Interviewer: Which surface of the target does the binder cover?

Designer: A mostly helical face of a sigma-70 family RNA polymerase sigma factor from Cryobacterium, where aromatic and aliphatic side chains lie alongside two aspartates. The binder is a nanobody of 120 residues.

Interviewer: The target sequence is: MVTPLTGVSDQQKLMRSMASGSQAAFGLIYDQLSVPTFAICNHYLKSPAAVDEAMCGLWLYVWRNAAMLSGLGGSPWSIIIGTAERHAAYHAQTERLAREADISVVARR

The starting nanobody is: DVQLVESGGGLVQAGGSLRLSCAASGFTFGPHLMYWGRQAPGKGREWVSGISGSGTQKAYASSVKGRFTISRDNAKNTLYLQMNNLKPEDTALYYCARMTFNGGTFKTYWGQGTQVTVSS

Folding the sequences together gives this model.
Amino acid sequence: MVTPLTGVSDQQKLMRSMASGSQAAFGLIYDQLSVPTFAICNHYLKSPAAVDEAMCGLWLYVWRNAAMLSGLGGSPWSIIIGTAERHAAYHAQTERLAREADISVVARR
Amino acid sequence: DVQLVESGGGLVQAGGSLRLSCAASGFTFGPHLMYWGRQAPGKGREWVSGISGSGTQKAYASSVKGRFTISRDNAKNTLYLQMNNLKPEDTALYYCARMTFNGGTFKTYWGQGTQVTVSS
Repeated sequence: MVTPLTGVSDQQKLMRSMASGSQAAFGLIYDQLSVPTFAICNHYLKSPAAVDEAMCGLWLYVWRNAAMLSGLGGSPWSIIIGTAERHAAYHAQTERLAREADISVVARR
Repeated sequence: DVQLVESGGGLVQAGGSLRLSCAASGFTFGPHLMYWGRQAPGKGREWVSGISGSGTQKAYASSVKGRFTISRDNAKNTLYLQMNNLKPEDTALYYCARMTFNGGTFKTYWGQGTQVTVSS
């Protein structure tokens, strides 16, 4: 069970601060969400290298799009968690499709 | 210069306990996500448990939940894994890792690992 640490209004304030370039705000958000998003990535992806790449892509996306994400309504934390799930699932599917395409290219030689 | 050094591995009988440590140097220990992973002989790596920089968030792989406890001591720059009720399938090289975000770039640092062997 996870104890709620930040209410929705405070979540939105942190997101806006991050959108303005605050690395301190990023650090607070990351501290609260890095473990849940890491666990999601490990659920969908098998290799540690793929998990590392997915975490990097996810959190770079969050950093760059903080203003847009804060404007979607609802809890920013819930939005980031949902984004992590879709991102990790898509990454896993995309890797499978790319591997299948590579196999076809090698087979045609 | 980031270094991660694991210790506390060894040979233990099924049902036994071990406590692994990961000493970190070359950086401020918080506020970084850290985790334990493991690799059994001839198998791929799998994650075991992760902990947030402040230690307030923890996650466990389903195969170890209820038996393993992750913790950290930020004053000592040390990550721990308490392993209870060990099973032969827990036999693996256990390693710690650190994920860092600096200015739009992630970097992961890995330890060399400590061997845990659980005999039946």

How do they meet?

Designer: Numbering runs sequentially along each chain, without an antibody scheme. The nanobody's CDR1 lies against target Tyr30, Val35 and Phe38, and CDR2 hydrogen-bonds to target Asp31. CDR3 reaches target Asp52 and a hydrophobic patch including Phe26, Met55 and Trp59. Every structure and outcome here is a computed prediction, not a laboratory measurement. Each design is compared with the template, the best design so far.

Interviewer: In the model, do threonine in place of binder Ile51 and arginine in place of Ser52 tighten or loosen the complex?

Designer: They loosen the modelled complex greatly, so the template stays. In CDR2, Ser52 rests against target Asp31, and Ile51 grazes target Val35. Arginine might seem a natural partner for aspartate, but this design has no reliable placement, so contacts cannot explain the loss.

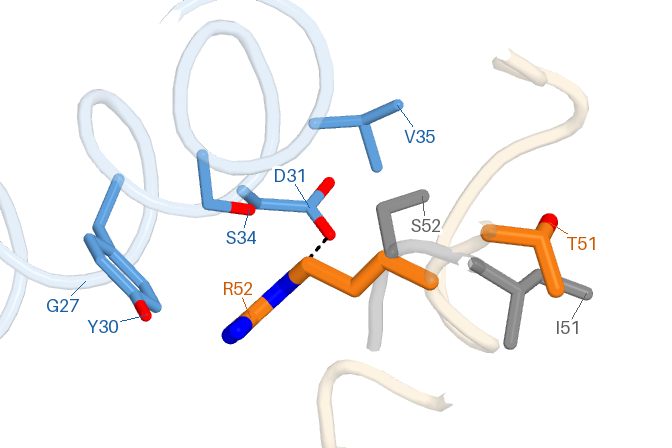
Threonine in place of Ile51 and arginine in place of Ser52 near target Asp31 and Val35, with old side chains gray, new ones orange and target residues blue. Only one of the repeated predictions is pictured each time, with dashes for its possible hydrogen bonds; a bond that most other predictions lack is treated as absent in the text.

Interviewer: Does the design with proline in place of Gly103 outperform the template at binding?

Designer: Yes, it is predicted to, and it becomes the template. In CDR3, glycine only brushes target Gln23, whereas proline sits against target Gln23, Phe26 and Trp63. Its ring probably supplies nonpolar surface for those aromatics and may also stiffen the loop.

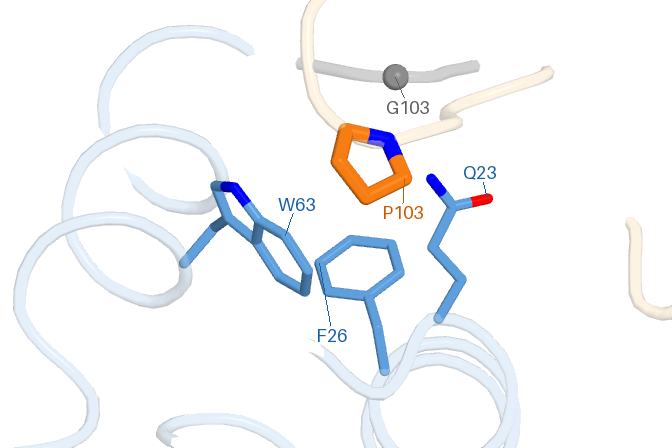
Proline in place of Gly103, with target Gln23, Phe26 and Trp63.

Interviewer: Do methionine in place of Leu33 and arginine in place of Thr105 reduce affinity?

Designer: No, they raise predicted affinity, and both carry forward. Methionine in CDR1 covers target Ser34, Val35 and Phe38, just as leucine does. Neither residue at CDR3 position 105 stays in touch with the target. The contacts don't explain the gain or show which replacement supplies it.

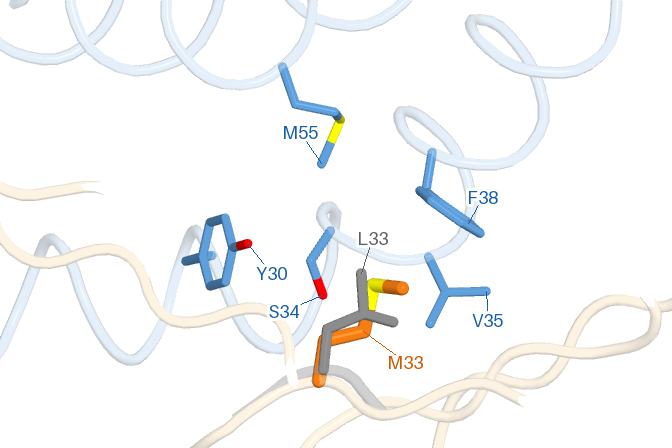
Methionine in place of Leu33, with target Ser34, Val35 and Phe38.

Interviewer: With valine in place of Ser54 and isoleucine in place of Thr108, is the complex tighter or looser?

Designer: Much looser in the model, so neither stays. Ser54 in CDR2 and Thr108 in CDR3 hydrogen-bond to target Asp31 and Asp52, respectively. The replacements put nonpolar groups against those aspartates, which is probably costly, although the backbone bond at 54 survives. Binder Ser52 also leaves target Asp31, and new hydrogen bonds from binder Tyr35 and Gln57 do not compensate.

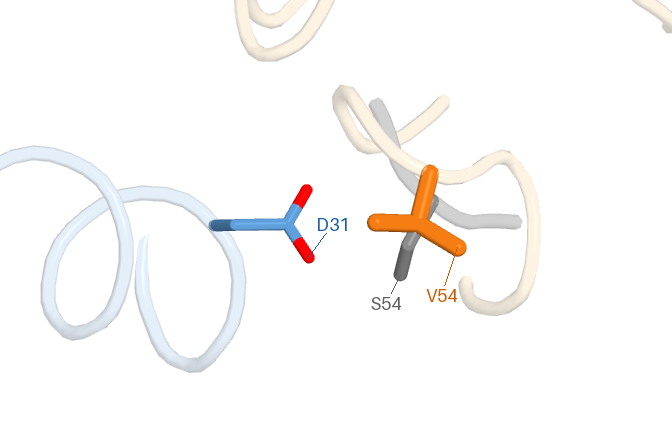
Valine in place of Ser54, with target Asp31.

Interviewer: Does a design with tryptophan in place of both Gly50 and Gly104 bind better than the template?

Designer: No, it is predicted to bind worse and is set aside. The glycines, in CDR2 and CDR3, just skim target Val35 and Leu60, respectively. Now the nanobody docks differently: its Trp50 meets target Cys56, Trp59 and Leu60, and its Trp104 meets target Val35 and Phe38. The original arrangement may lack room for so much bulk.

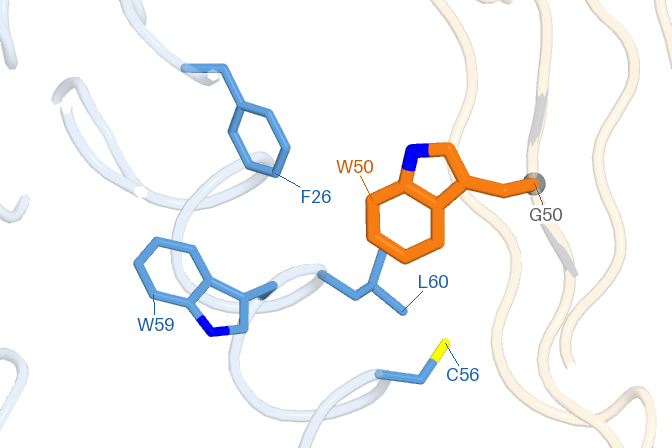
Tryptophan in place of Gly50 near target Cys56, Trp59 and Leu60, with the old binder laid onto the new pose.

Interviewer: Does tyrosine in place of Phe106 lower affinity?

Designer: No, computed affinity stays about the same, and the template keeps phenylalanine. Either ring at this CDR3 position lies against target Asp52, Met55 and Cys56. The added hydroxyl seems tolerated but gains no hydrogen bond to the target.

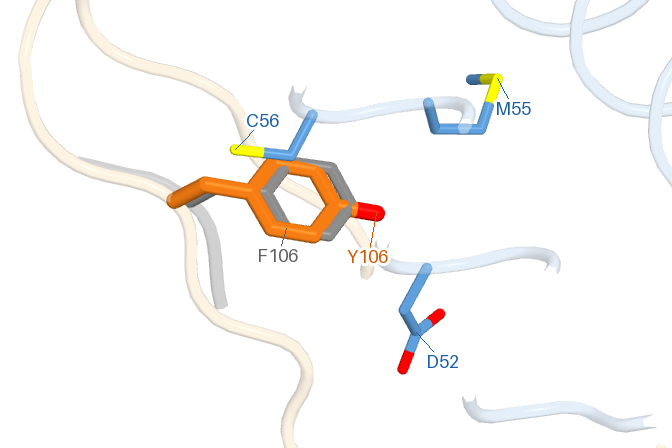
Tyrosine in place of Phe106, with target Asp52, Met55 and Cys56.

Interviewer: Do arginine in place of Ser54 and tyrosine in place of Gln57 tighten or loosen things?

Designer: They loosen the predicted complex sharply, and both are dropped. In CDR2, arginine trades serine's side-chain hydrogen bond for a salt bridge with target Asp31. Tyrosine keeps glutamine's contacts with target Gln32 and Val35 and adds Val2. A small hydroxyl may suit this aspartate better than a long charged chain, though the paired change leaves the cause open.

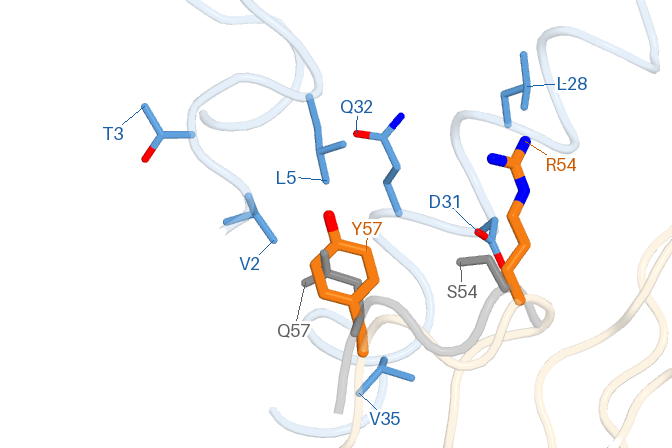
Arginine in place of Ser54 and tyrosine in place of Gln57, with target Val2, Asp31, Gln32 and Val35.

Interviewer: Does serine in place of both Met34 and Thr108 give a design that outperforms the template?

Designer: Yes, it does in the prediction, and this is the new template. Binder Ser108 keeps threonine's hydrogen bond to target Asp52, while position 34 in CDR1 has no lasting target contact before or after. Binder Pro31 now settles against target Phe26, Gly27 and Tyr30. That suggests a shift in CDR1, but neither replacement can take the credit alone.

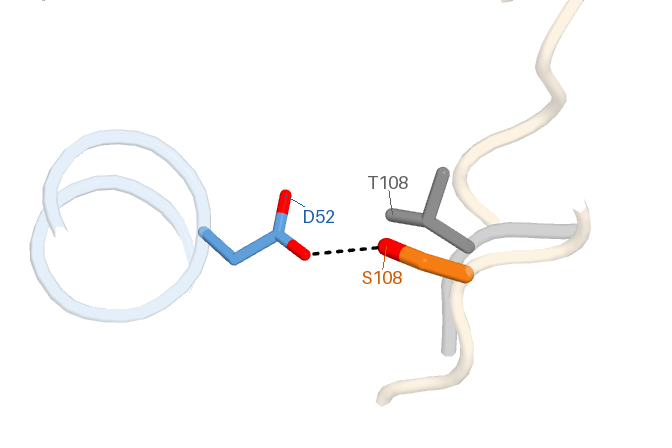
Serine in place of Thr108, with target Asp52.

Interviewer: Is affinity reduced by tryptophan in place of Met33 and tyrosine in place of Ile51?

Designer: Yes, predicted affinity falls steeply, and the template stands. Binder Met33 fits against target Ser34, Val35 and Phe38, while binder Ile51 hardly reaches that valine. The large rings may crowd the site, but no dependable arrangement emerges to support that guess.

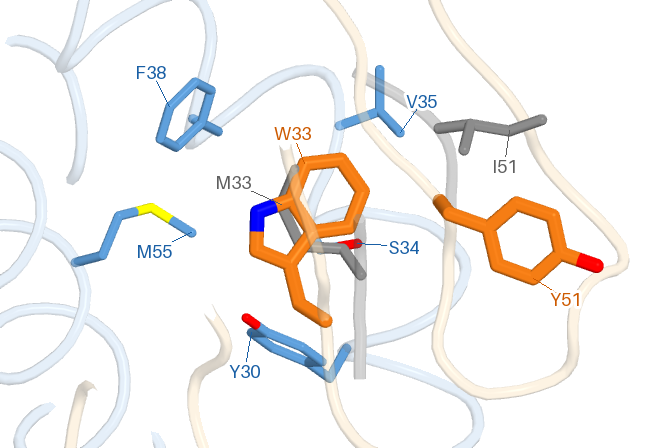
Tryptophan in place of Met33 and tyrosine in place of Ile51, with target Ser34, Val35 and Phe38.

Interviewer: Does the complex tighten or loosen with isoleucine in place of Pro31 and arginine in place of Gly53?

Designer: Neither; the modelled complex is about as tight, so they are not adopted. Isoleucine covers target Phe26, Gly27 and Tyr30 as proline does. CDR2 position 53 bonds to target Asp31 through its backbone, which arginine can also offer. An added backbone hydrogen bond from binder Met99 to target Tyr30 brings no net gain.

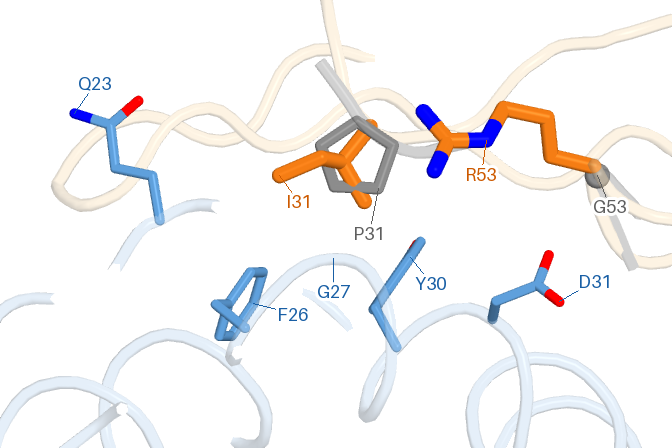
Isoleucine in place of Pro31 and arginine in place of Gly53, with target Phe26, Gly27, Tyr30 and Asp31.

Interviewer: With phenylalanine in place of Gly50 and glutamate in place of Met99, does the design beat the template?

Designer: No, it is predicted to do far worse and is discarded. Binder Gly50 lies at the edge of target Val35, and Met99 in CDR3 nestles against target Phe38, Asp52 and Met55. Glutamate would bring negative charge to a largely oily site beside an aspartate, and phenylalanine may not fit. Both ideas are conjecture, since the new placement is uncertain.

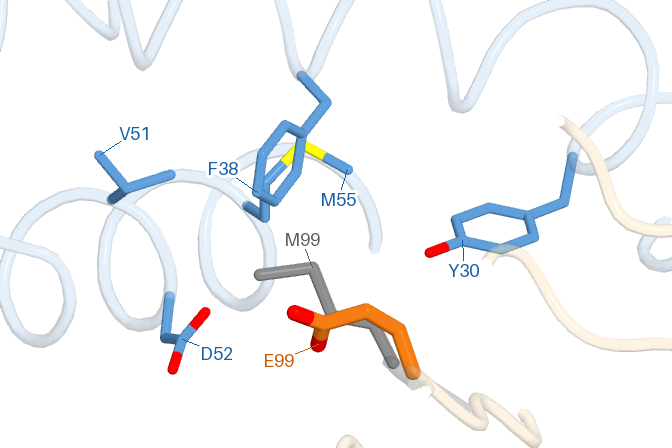
Glutamate in place of Met99, with target Phe38, Asp52 and Met55.

Interviewer: Does aspartate in place of Gly30 reduce affinity?

Designer: No, it leaves expected affinity about as it is, and glycine stays. Neither residue at this CDR1 position touches the target consistently, so the charge probably has little to act on.

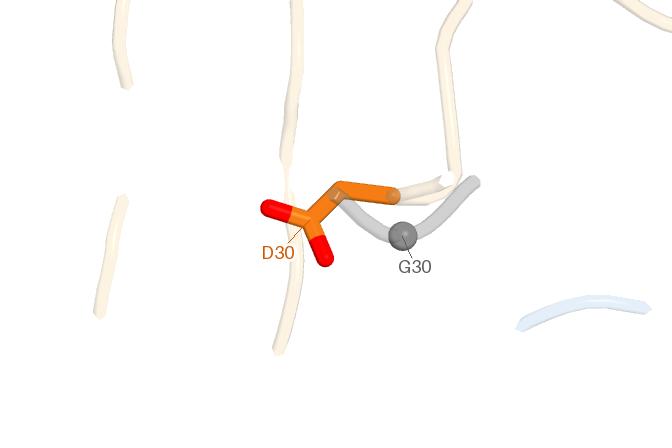
Aspartate in place of Gly30, with no target residue close enough to draw.

Interviewer: Do glycine in place of Ala59 and tyrosine in place of Phe101 tighten or loosen the complex?

Designer: They loosen the computed complex, and neither is kept. Phe101 in CDR3 touches target Phe26, Tyr30, Trp59 and Leu60. Tyrosine gives up the last two for Gly27, and binder Pro31 loses its contacts. The hydroxyl may suit this hydrophobic patch poorly, though glycine in CDR2, which loses a faint contact with target Ala39, could contribute.

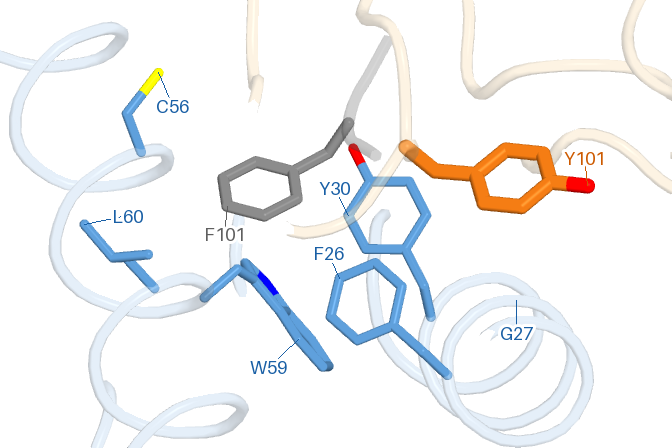
Tyrosine in place of Phe101, with target Phe26, Gly27, Tyr30, Trp59 and Leu60.

Interviewer: Does the design with leucine in place of His32 outperform the template?

Designer: No, its predicted binding is far weaker, so histidine remains. His32 in CDR1 only grazes target Tyr30, and leucine makes no stable contact. Yet binder Pro31 loses target Phe26 and Gly27, and binder Ser52 loses target Asp31. The histidine may help position its neighbors.

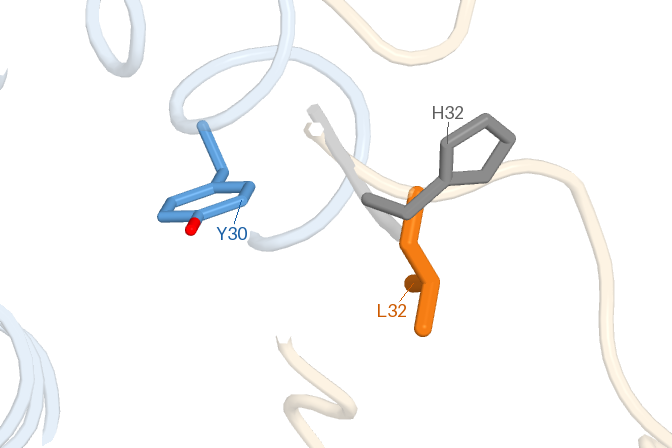
Leucine in place of His32, with target Tyr30.

Interviewer: Does asparagine in place of Phe101 lower affinity?

Designer: Yes, modelled affinity drops, and phenylalanine stays. Asparagine keeps target Tyr30 but loses Phe26, Trp59 and Leu60, and binder Pro31 again comes away. A short polar amide apparently cannot fill the ring's space, even with binder Phe106 now reaching target Phe26.

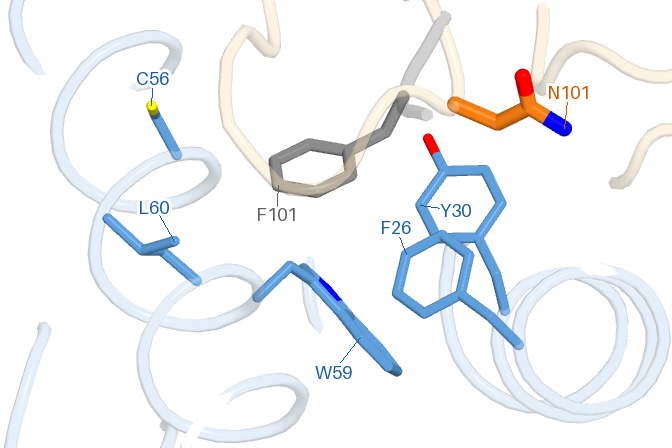
Asparagine in place of Phe101, with target Phe26, Tyr30, Trp59 and Leu60.

Interviewer: Is the complex tighter or looser with serine in place of Thr56 and threonine in place of Ser108?

Designer: Neither; predicted binding is essentially unchanged, and the template holds. Either residue at CDR2 position 56 just brushes target Asp31. Threonine at 108 now makes only light contact with target Asp52, so serine's hydrogen bond there seems dispensable in this setting.

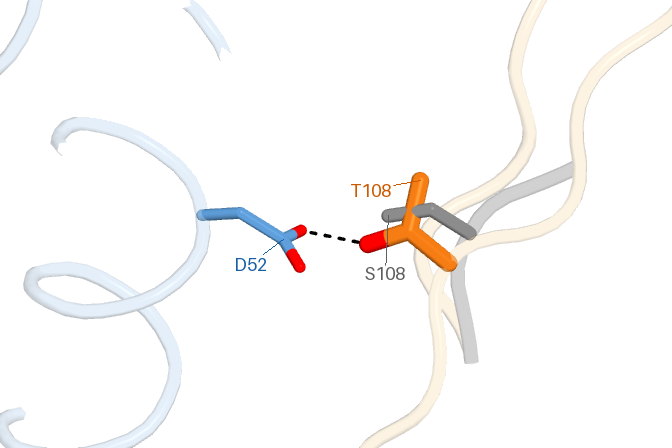
Threonine in place of Ser108, with target Asp52.

Interviewer: With tyrosine in place of Gln57 and leucine in place of Phe101, does the design outperform the template?

Designer: No, it underperforms in the model and is dropped. Leucine retains target Phe26, Tyr30 and Trp59 but misses Leu60, perhaps for lack of reach. Tyrosine keeps target Gln32 and exchanges Val35 for Asp31. Either replacement could be responsible.

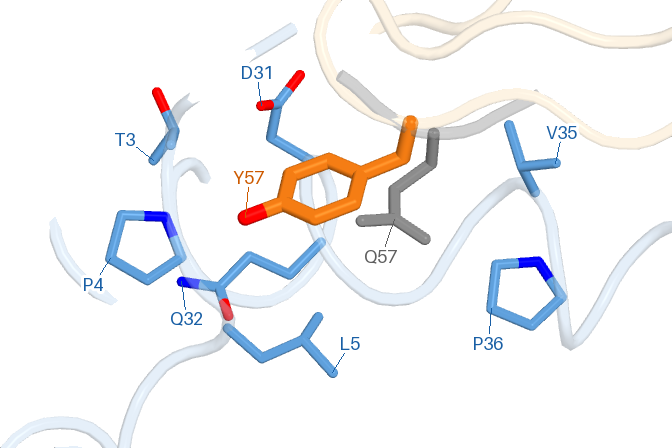
Tyrosine in place of Gln57, with target Asp31, Gln32 and Val35.

Interviewer: Does tyrosine in place of Ser54 reduce affinity?

Designer: Yes, predicted affinity falls greatly, so serine stays. The backbone still bonds to target Asp31, but the side-chain hydrogen bond gives way to simple packing. Tyrosine's hydroxyl probably sits too far out. This lone replacement agrees with the valine and arginine designs, which also lose that bond.

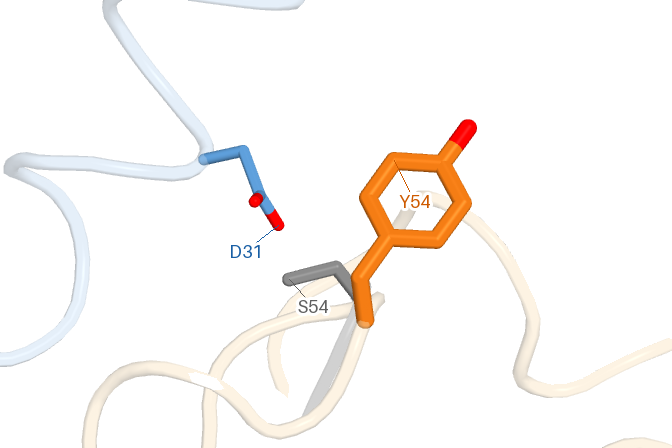
Tyrosine in place of Ser54, with target Asp31.

Interviewer: Which design is best overall?

Designer: The one with methionine in place of Leu33, serine in place of Met34 and Thr108, proline in place of Gly103 and arginine in place of Thr105. It is predicted to bind far better than the start, with a confidently modelled interface.

Its sequence is: DVQLVESGGGLVQAGGSLRLSCAASGFTFGPHMSYWGRQAPGKGREWVSGISGSGTQKAYASSVKGRFTISRDNAKNTLYLQMNNLKPEDTALYYCARMTFNPGRFKSYWGQGTQVTVSS

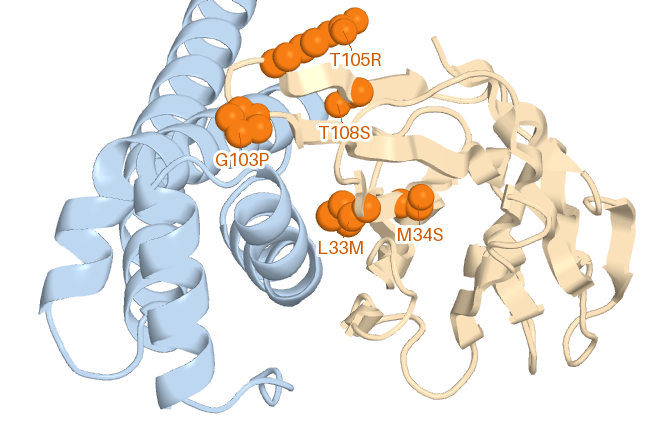
The whole final complex, with the target pale blue, the binder pale orange and side chains that differ from the start as orange spheres.

Interviewer: What does this target want from a binder?

Designer: The predictions favor fitted nonpolar side chains across its helices. Binder Phe101 covers target Phe26, Tyr30, Trp59 and Leu60, supported by binder Pro103 and by proline or isoleucine at 31. Binder Met33 and Met99 lie against target Phe38, and phenylalanine or tyrosine at 106 meets target Met55 and Cys56. Framework Arg45, Trp47 and Trp110 also make contact, but their alternatives are untested.

At target Asp31, the predictions favor serine at binder position 54, bonding through both backbone and side chain. Beside target Asp52, serine or threonine appears to serve at 108. The predictions also favor keeping binder His32, despite its slight contact, and disfavor the replacements tried for Ser54 and Phe101. Large rings at binder positions 33, 50, 51 and 104, arginine at 52 and glutamate at 99 look best avoided, though that evidence comes only from paired replacements.